# Side-chain substitutions in a nanobody designed against a PadR-like protein

The target was a transcriptional regulator of the PadR-like family.

Target sequence: MSTDLGTAEGMESRELVHFVTQQTRFALINNILQHPEQLPSMYELEELNPSVSEATVYKHVQKLIDAGIVKEVALDDDQRRQGYPWKFYGLTENGREFLDDHNLLAAEETLQQIYKTISDKPEKMVKYENAPRPEDA

Starting nanobody, numbered sequentially along the chain: QVQLVESGGGLVQAGGSLRLSCAASGSTSSMAFFGWYRQAPGKQRDFLAVILSESNINYADSVKGRFTISRDNAKNTAYLQMNSLKVEDTAVYYCAAAKELYSPDFYWGQGTQVTVSS

Computed backbone of the complex, before any changes:
């Protein structure tokens, strides 16, 4: 009965579910899902989490990267422009599959509709939202 | 803990109107948004409208011009005014809300039946 298939992987899976559903980390995952390109910059993630310090946002994004849920993608050096973002954060294929397998993507469409509805975003937020992302991200 | 209760559903003839309400209880602060959805038998739940504020409203194309979402923050309540109803609008209508815009936890109501007869 060691088809506790899930015990090694289920411990990883159960622990990973607990990990991704931590309040700040799950908010960051949802911020990625709601973004029009599903590739927000760090500034955008910070702006969407005003009750959390910038250092804490950065720390949780890094934790999600280390767990293989989120990836950092960057523009090539020759595409970077002063005053514009060039690093972005998205879900990995494995991260998206994990979230889907555990029914953690159910709010995705609603989050996108809410985000699309916001009409009075700060000018810098609009600038960063519309900045080019890497083509193969 | 927030609870959402929809009301105002019922039977109406095509071309008629209904006004749905969604009251949020269990929170002293206003919801960051309210949304309306519907589900016909055997179909997926469809988005209809969402309101963040009077200047931040979005509608599904299928209901633009016929449905109007509004909210009353003092009552922590959202409304859906449905005009020019069609038989195709027959469904269970659900309200959704959350305390914060980026919250992973949405609250859902139990639904209210709207039946449009020809």

Nothing was measured in the laboratory: every structure and effect described here is a computational prediction.

## 1. F33I and S103Y

The first mutant combined F33I in CDR1 with S103Y in CDR3 and ranked lower than the starting nanobody, which remained the working design. The binder's F33 had packed against target I114, while its S103 had made no consistent contact. The mutant could not be placed on the target with confidence, so neither the smaller, branched isoleucine nor the bulky tyrosine could be singled out as the cause.

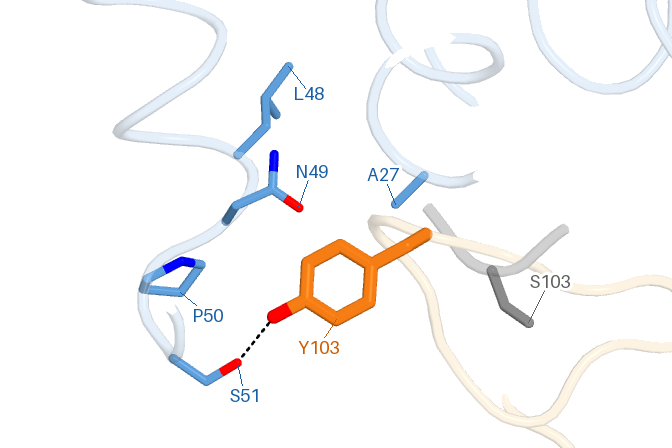
S103Y near target A27, L48, N49, P50 and S51, with the old side chain in gray, the new one in orange and target residues in blue. These views use one predicted model apiece and draw its polar contacts as dashes; the discussion ignores those that don't recur across predictions.

## 2. N56S and P104G

Together, N56S in CDR2 and P104G in CDR3 were predicted to strengthen binding, and both entered the working design. The binder's N56 had hydrogen-bonded to target S119, whereas the shorter serine only brushed T117 and S119. Proline at 104 had grazed target N30, and glycine lay lightly against F26, N30, A107 and L111. Glycine's flexibility may have let CDR3 settle more closely, although the contribution of each substitution was unresolved.

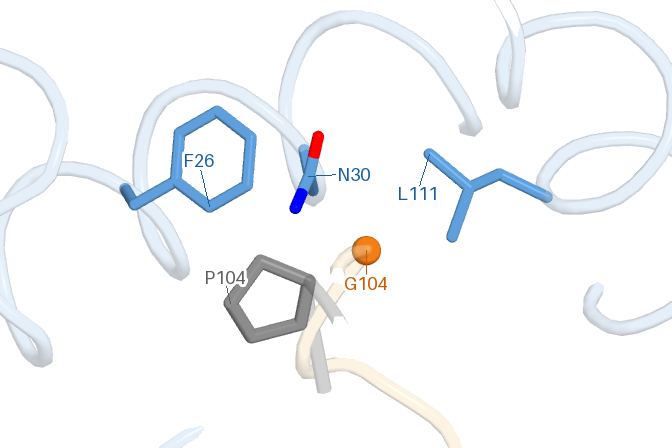
P104G beside target F26, N30 and L111.

## 3. Y102T and F106L

The modelled interaction got weaker with Y102T and F106L, both in CDR3, and the pair was dropped. The binder's Y102 had rested on target Q34, L48 and I118, and its F106 on A107, T110 and L111. No reliable complex emerged for the mutant. Threonine was probably too short to cover the surface that tyrosine had spanned, but the leucine may also have contributed.

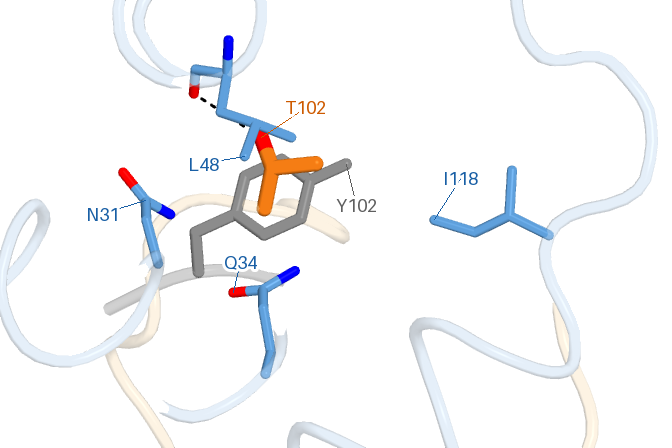
Y102T among target N31, Q34, L48 and I118.

## 4. S56P and Y102I

Pairing S56P in CDR2 with Y102I in CDR3 was predicted to be harmful, so the working design was unchanged. The binder's S56 had only skimmed target T117 and S119, while its Y102 had packed on Q34, L48 and I118. The mutant's position was uncertain. Isoleucine is hydrophobic but lacks the reach and flat face of a ring, which could explain the loss, as could a proline constraining CDR2.

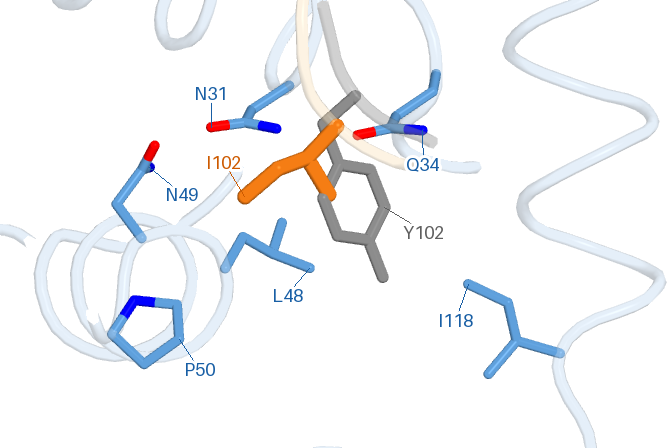
Y102I, laid onto the earlier design's pose, with target N31, Q34, L48, N49, P50 and I118.

## 5. L52I and N58Y

The CDR2 substitutions L52I and N58Y ranked far lower than the working design and were discarded. Both original residues had packed against target T117, and the binder's N58 had also hydrogen-bonded to target Q113. The prediction gave no dependable pose. Branching nearer the backbone at 52, or a large ring at 58, may have spoiled the fit around target T117.

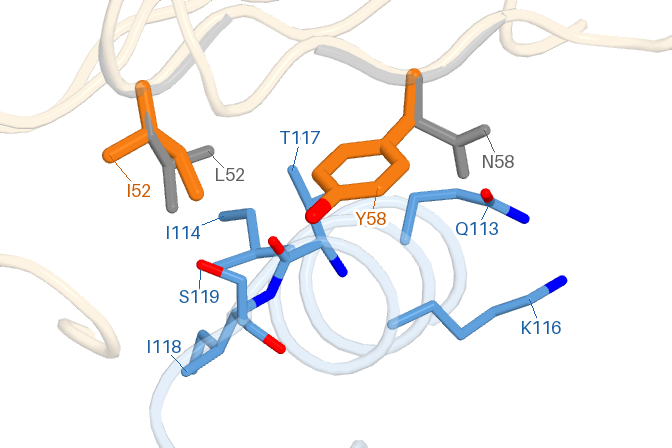
L52I and N58Y, laid onto the earlier design's pose, with target Q113, I114, K116, T117, I118 and S119.

## 6. G104R

On its own, G104R in CDR3 had a negative predicted effect, and glycine was retained. That glycine had sat in light contact with target F26, N30, A107 and L111, whereas the arginine mutant could not be positioned reliably. A long, charged side chain was probably difficult to accommodate against this largely nonpolar patch, and it would also have reduced the loop's backbone freedom.

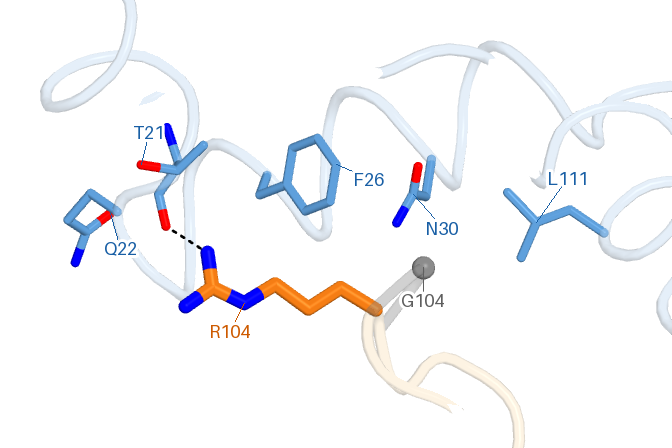
G104R near target T21, Q22, F26, N30 and L111.

## 7. N58P and E100V

A mutant carrying N58P in CDR2 and E100V in CDR3 was predicted to weaken binding greatly and was set aside. The binder's N58 had hydrogen-bonded to target Q113 and packed on T117, while its E100 had no persistent target contact. The mutant's binding geometry was unresolved. Proline lacks a backbone amide hydrogen and may have distorted the strand leaving CDR2, though an indirect effect of valine on CDR3 could not be excluded.

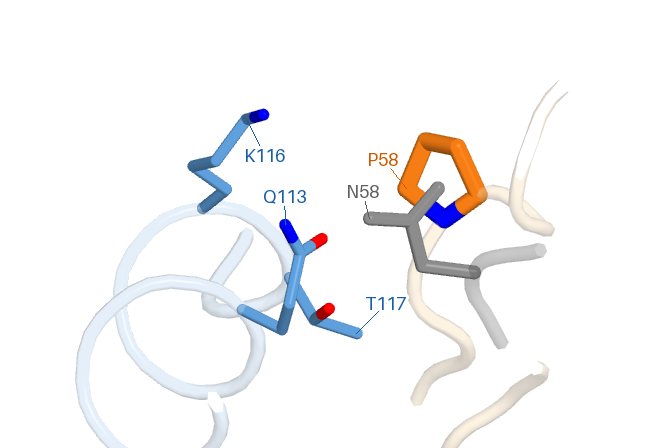
N58P, laid onto the earlier design's pose, beside target Q113, K116 and T117.

## 8. L52K and I57T

With L52K and I57T in CDR2, the design ranked lower, and neither substitution was kept. The binder's L52 had packed on target T117, which its I57 had touched only faintly. No trustworthy pose was obtained. Both substitutions made this face more polar, and a charged lysine may have been a poor partner for the methyl group of the target's threonine.

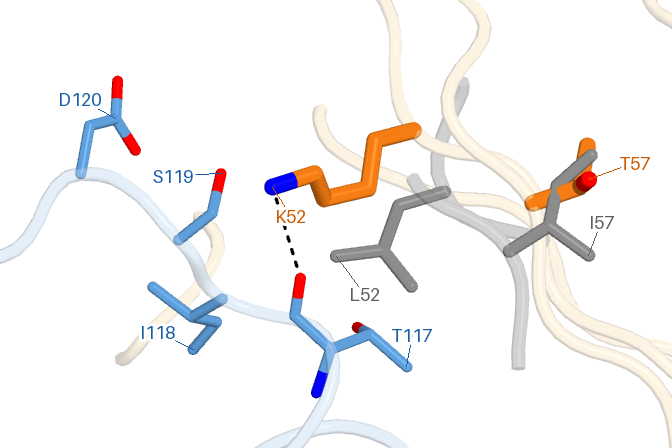
L52K and I57T alongside target T117, I118, S119 and D120.

## 9. S103G

S103G in CDR3 was predicted to be helpful and joined the working design. By this stage, the binder's S103 formed a backbone hydrogen bond to target N30. Glycine preserved it, and the binder's L101 gained a backbone hydrogen bond to target Q34. The serine side chain thus seemed dispensable, and removing it plausibly let the loop present its main chain better to the amide groups on this target helix.

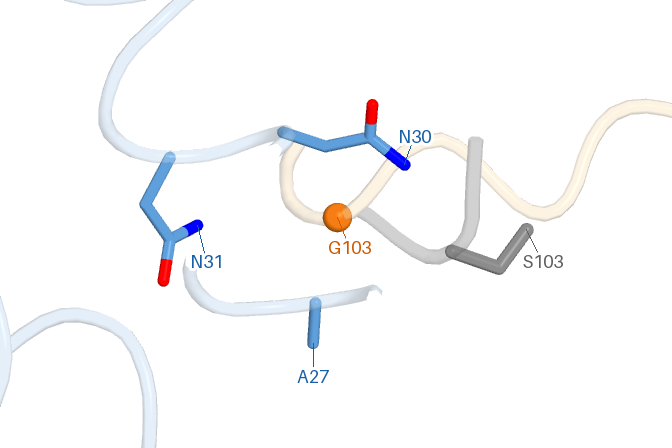
S103G next to target A27, N30 and N31.

## 10. F106Y

The modelled interaction became much weaker with F106Y in CDR3, which was rejected. Phenylalanine had packed against target A107, T110, L111 and I114, but the tyrosine mutant had no well-defined placement. The two residues differ only by a hydroxyl group. That group may have crowded this mostly hydrophobic helical surface, or been buried without a hydrogen-bonding partner.

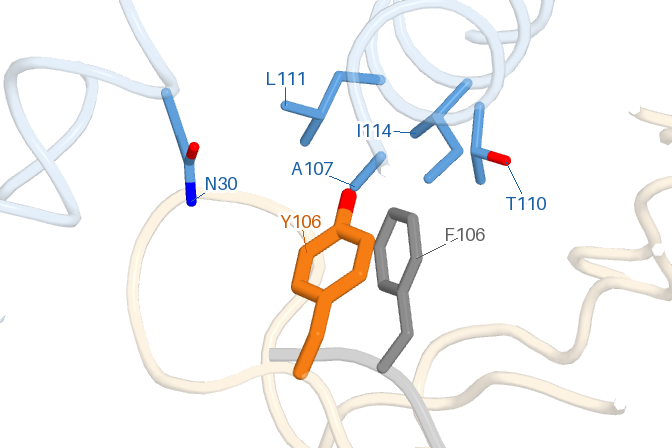
F106Y with target N30, A107, T110, L111 and I114.

## 11. L101M

L101M in CDR3 was predicted to weaken binding, so leucine stayed. The binder's L101 had packed on target I114 and I118 while hydrogen-bonding through its backbone to Q34. Methionine kept the packing but lost the hydrogen bond. Hydrophobicity alone therefore appeared insufficient here, and leucine's branched shape may have held the backbone in a more useful position.

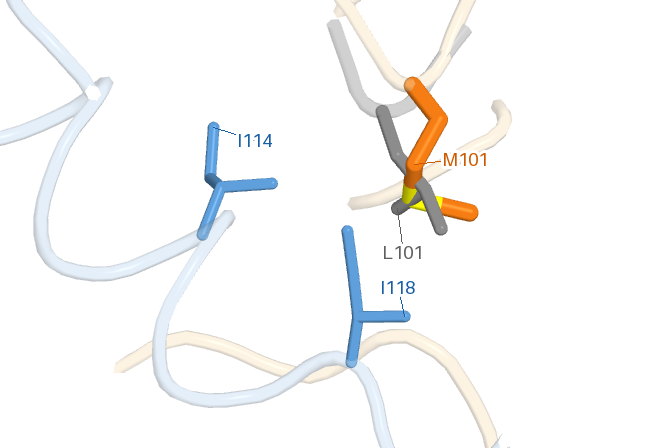
L101M against target I114 and I118.

## 12. F33N

The predicted effect of F33N in CDR1 was positive, and it was carried forward. Asparagine packed against target I114, as phenylalanine had, while the binder's L101 lost its own contact with I114. These contacts did not explain the gain, although they suggested that an aromatic ring was unnecessary at this position.

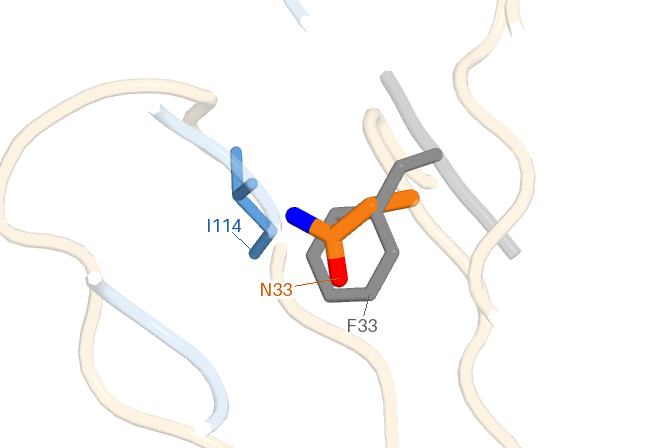
F33N beside target I114.

## 13. F106P

F106P in CDR3 ranked higher and became part of the working design. Proline kept phenylalanine's packing on target A107 and T110 but did not reach L111 or I114. Elsewhere in the binder, L101 regained contact with target I114, and N58 lost its hydrogen bond to target Q113. The compact, nonpolar ring may have stiffened CDR3 in a suitable shape while avoiding the difficulty that tyrosine had met.

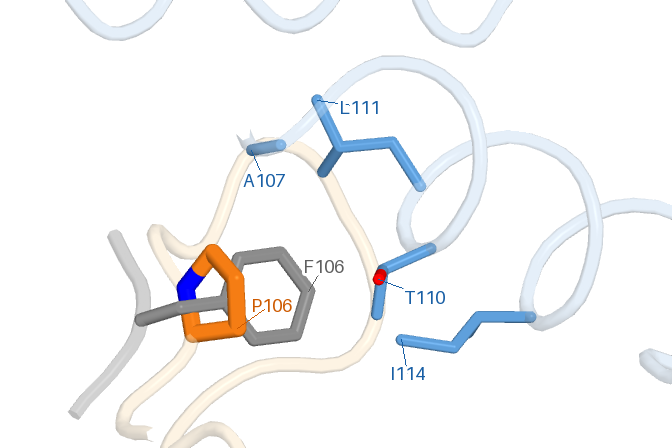
F106P with target A107, T110, L111 and I114.

## 14. N33F and L101R

Combining the CDR1 reversion N33F with L101R in CDR3 was predicted to be harmful, and both were dropped. Phenylalanine added target T110 to the I114 contact that asparagine had made. Arginine kept the backbone hydrogen bond to target Q34, exchanged packing on I114 for I118, and formed a salt bridge with target D120. The binder's N58 also recovered its bond to target Q113.

These added contacts did not account for the decline. The reversion undid an earlier gain, so arginine's own effect remained uncertain.

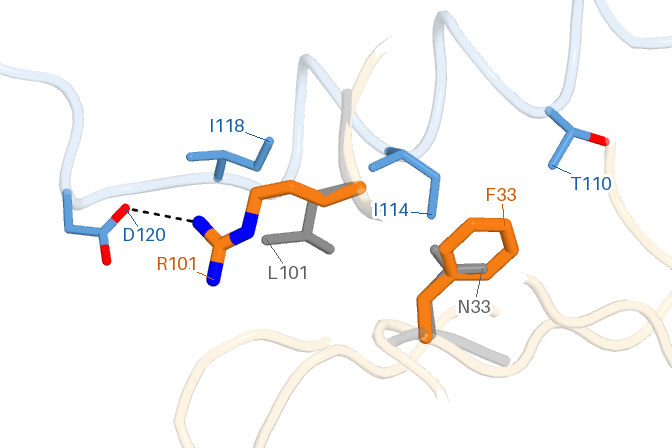
L101R and N33F with target T110, I114, I118 and D120.

## 15. G103P

G103P in CDR3 had a strongly negative predicted effect and was not adopted. Glycine had formed backbone hydrogen bonds to target N30 and Q34, whereas proline made neither and packed on L111 instead. The binder's L101 also lost its bond to target Q34 and its packing on I114. Proline cannot donate a backbone hydrogen bond, and its ring probably forced the loop out of the conformation that glycine allowed.

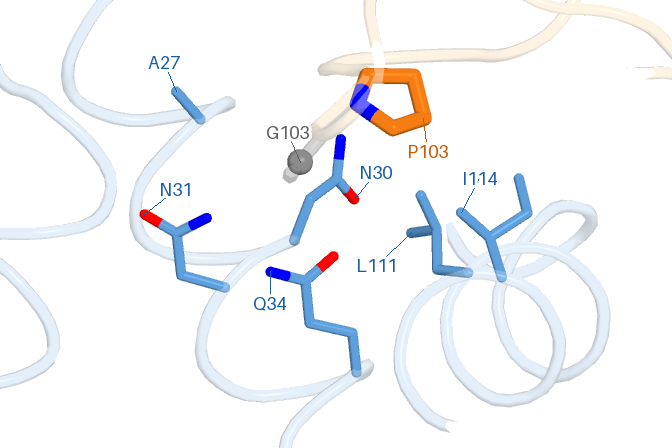
G103P among target A27, N30, N31, Q34, L111 and I114.

## 16. L101K and G103S

The CDR3 pair L101K and G103S ranked far lower, leaving the working design intact. The binder's L101 had packed on target I114 and hydrogen-bonded to Q34, and its G103 had bonded to target N30 and Q34, all these bonds being through the backbone. The mutant could not be confidently placed. Serine had already ranked below glycine at 103, and a charge beside the target's isoleucines may have compounded the loss.

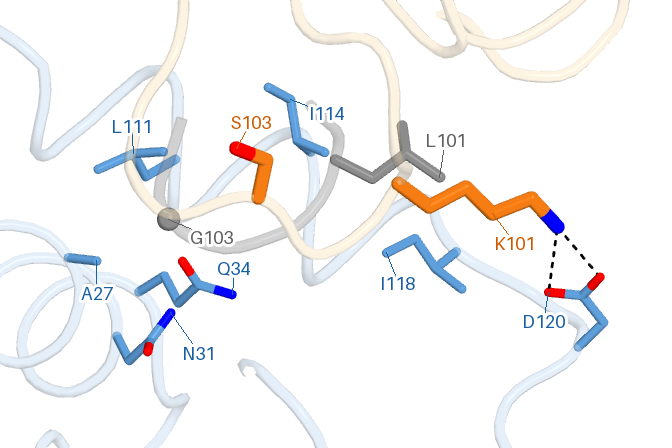
L101K and G103S with target A27, N31, Q34, L111, I114, I118 and D120.

## 17. A98G and D105E

The modelled interaction got stronger with A98G and D105E in CDR3, and both were incorporated. Neither alanine nor glycine at 98 made a lasting target contact. At 105, glutamate kept aspartate's packing on target F26 and added a hydrogen bond to N30. Its extra methylene plausibly supplied the necessary reach, although glycine at 98 may also have helped by relaxing the base of the loop.

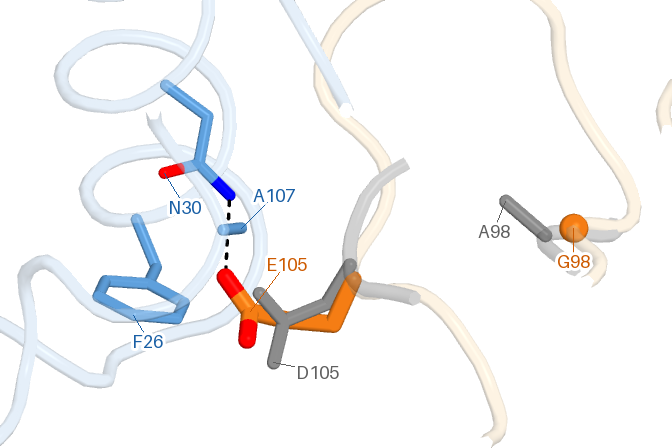
D105E and A98G, shown with target F26, N30 and A107.

## 18. L101G

L101G in CDR3 was predicted to weaken binding and was not retained. Leucine had packed on target I114 and I118 and made a backbone hydrogen bond to Q34, whereas glycine had no stable contact. The binder's Y102 lost its packing on target Y115, and its G103 lost the bond to target Q34. New backbone bonds, from binder S55 to target S119 and from binder Y102 to target Q34, apparently did not compensate. Leucine seemed both to cover hydrophobic surface and to position its neighbours.

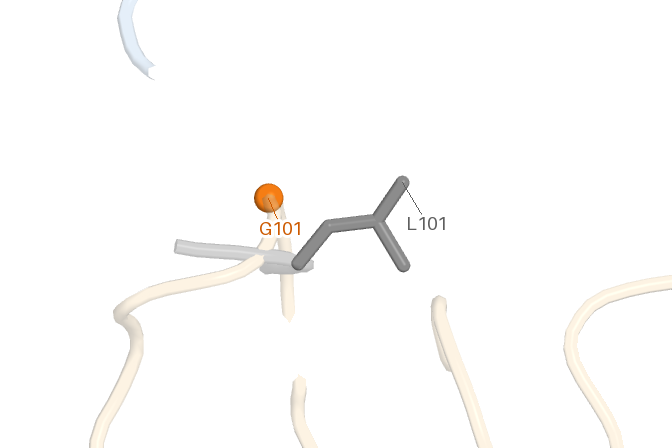
L101G, with the old binder laid onto the new pose and no target residue close enough to be drawn.

## The best design and the target's preferences

The best design was mutant 17, which carried F33N, N56S, A98G, S103G, P104G, D105E and F106P. It ranked far higher than the starting nanobody, and its interface was predicted with confidence.

Final sequence: QVQLVESGGGLVQAGGSLRLSCAASGSTSSMANFGWYRQAPGKQRDFLAVILSESSINYADSVKGRFTISRDNAKNTAYLQMNSLKVEDTAVYYCAAGKELYGGEPYWGQGTQVTVSS

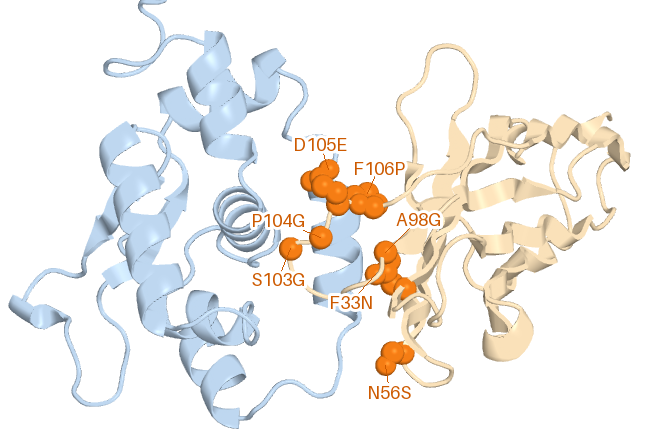
The whole final complex, with the target in pale blue, the binder in pale orange and side chains that differ from the start as orange spheres.

The predictions favored a CDR3 that combined hydrophobic packing with backbone hydrogen bonding. Leucine was preferred at binder position 101, covering target I114 and I118 and bonding to Q34. Tyrosine at 102 spanned target L48, Y115 and I118, although its replacements were tested only in pairs. Glycine at 103 allowed backbone bonds to target N30 and Q34. The best design also had glycine at 104 and glutamate at 105, reaching target F26 and N30, each introduced alongside another substitution. A compact proline was favored at 106, against target A107 and T110.

Outside CDR3, asparagine was preferred to phenylalanine at binder position 33, beside target I114. The binder's V50, L52 and N58 gathered around target T117, and its S56 hydrogen-bonded to target S119. In the framework, Y37 bonded to target T110 and F47 packed on target Q113, though neither was varied.

The predictions argued against methionine or glycine at binder position 101, proline or serine at 103, arginine at 104 and tyrosine at 106. Paired substitutions suggested, less directly, avoiding positive charge at 52 and 101, smaller side chains at 102, and proline or a bulky ring at 58. Overall, they favored nonpolar side chains of the right shape over the target's isoleucines, and a loop with little side-chain bulk where its backbone met target N30 and Q34.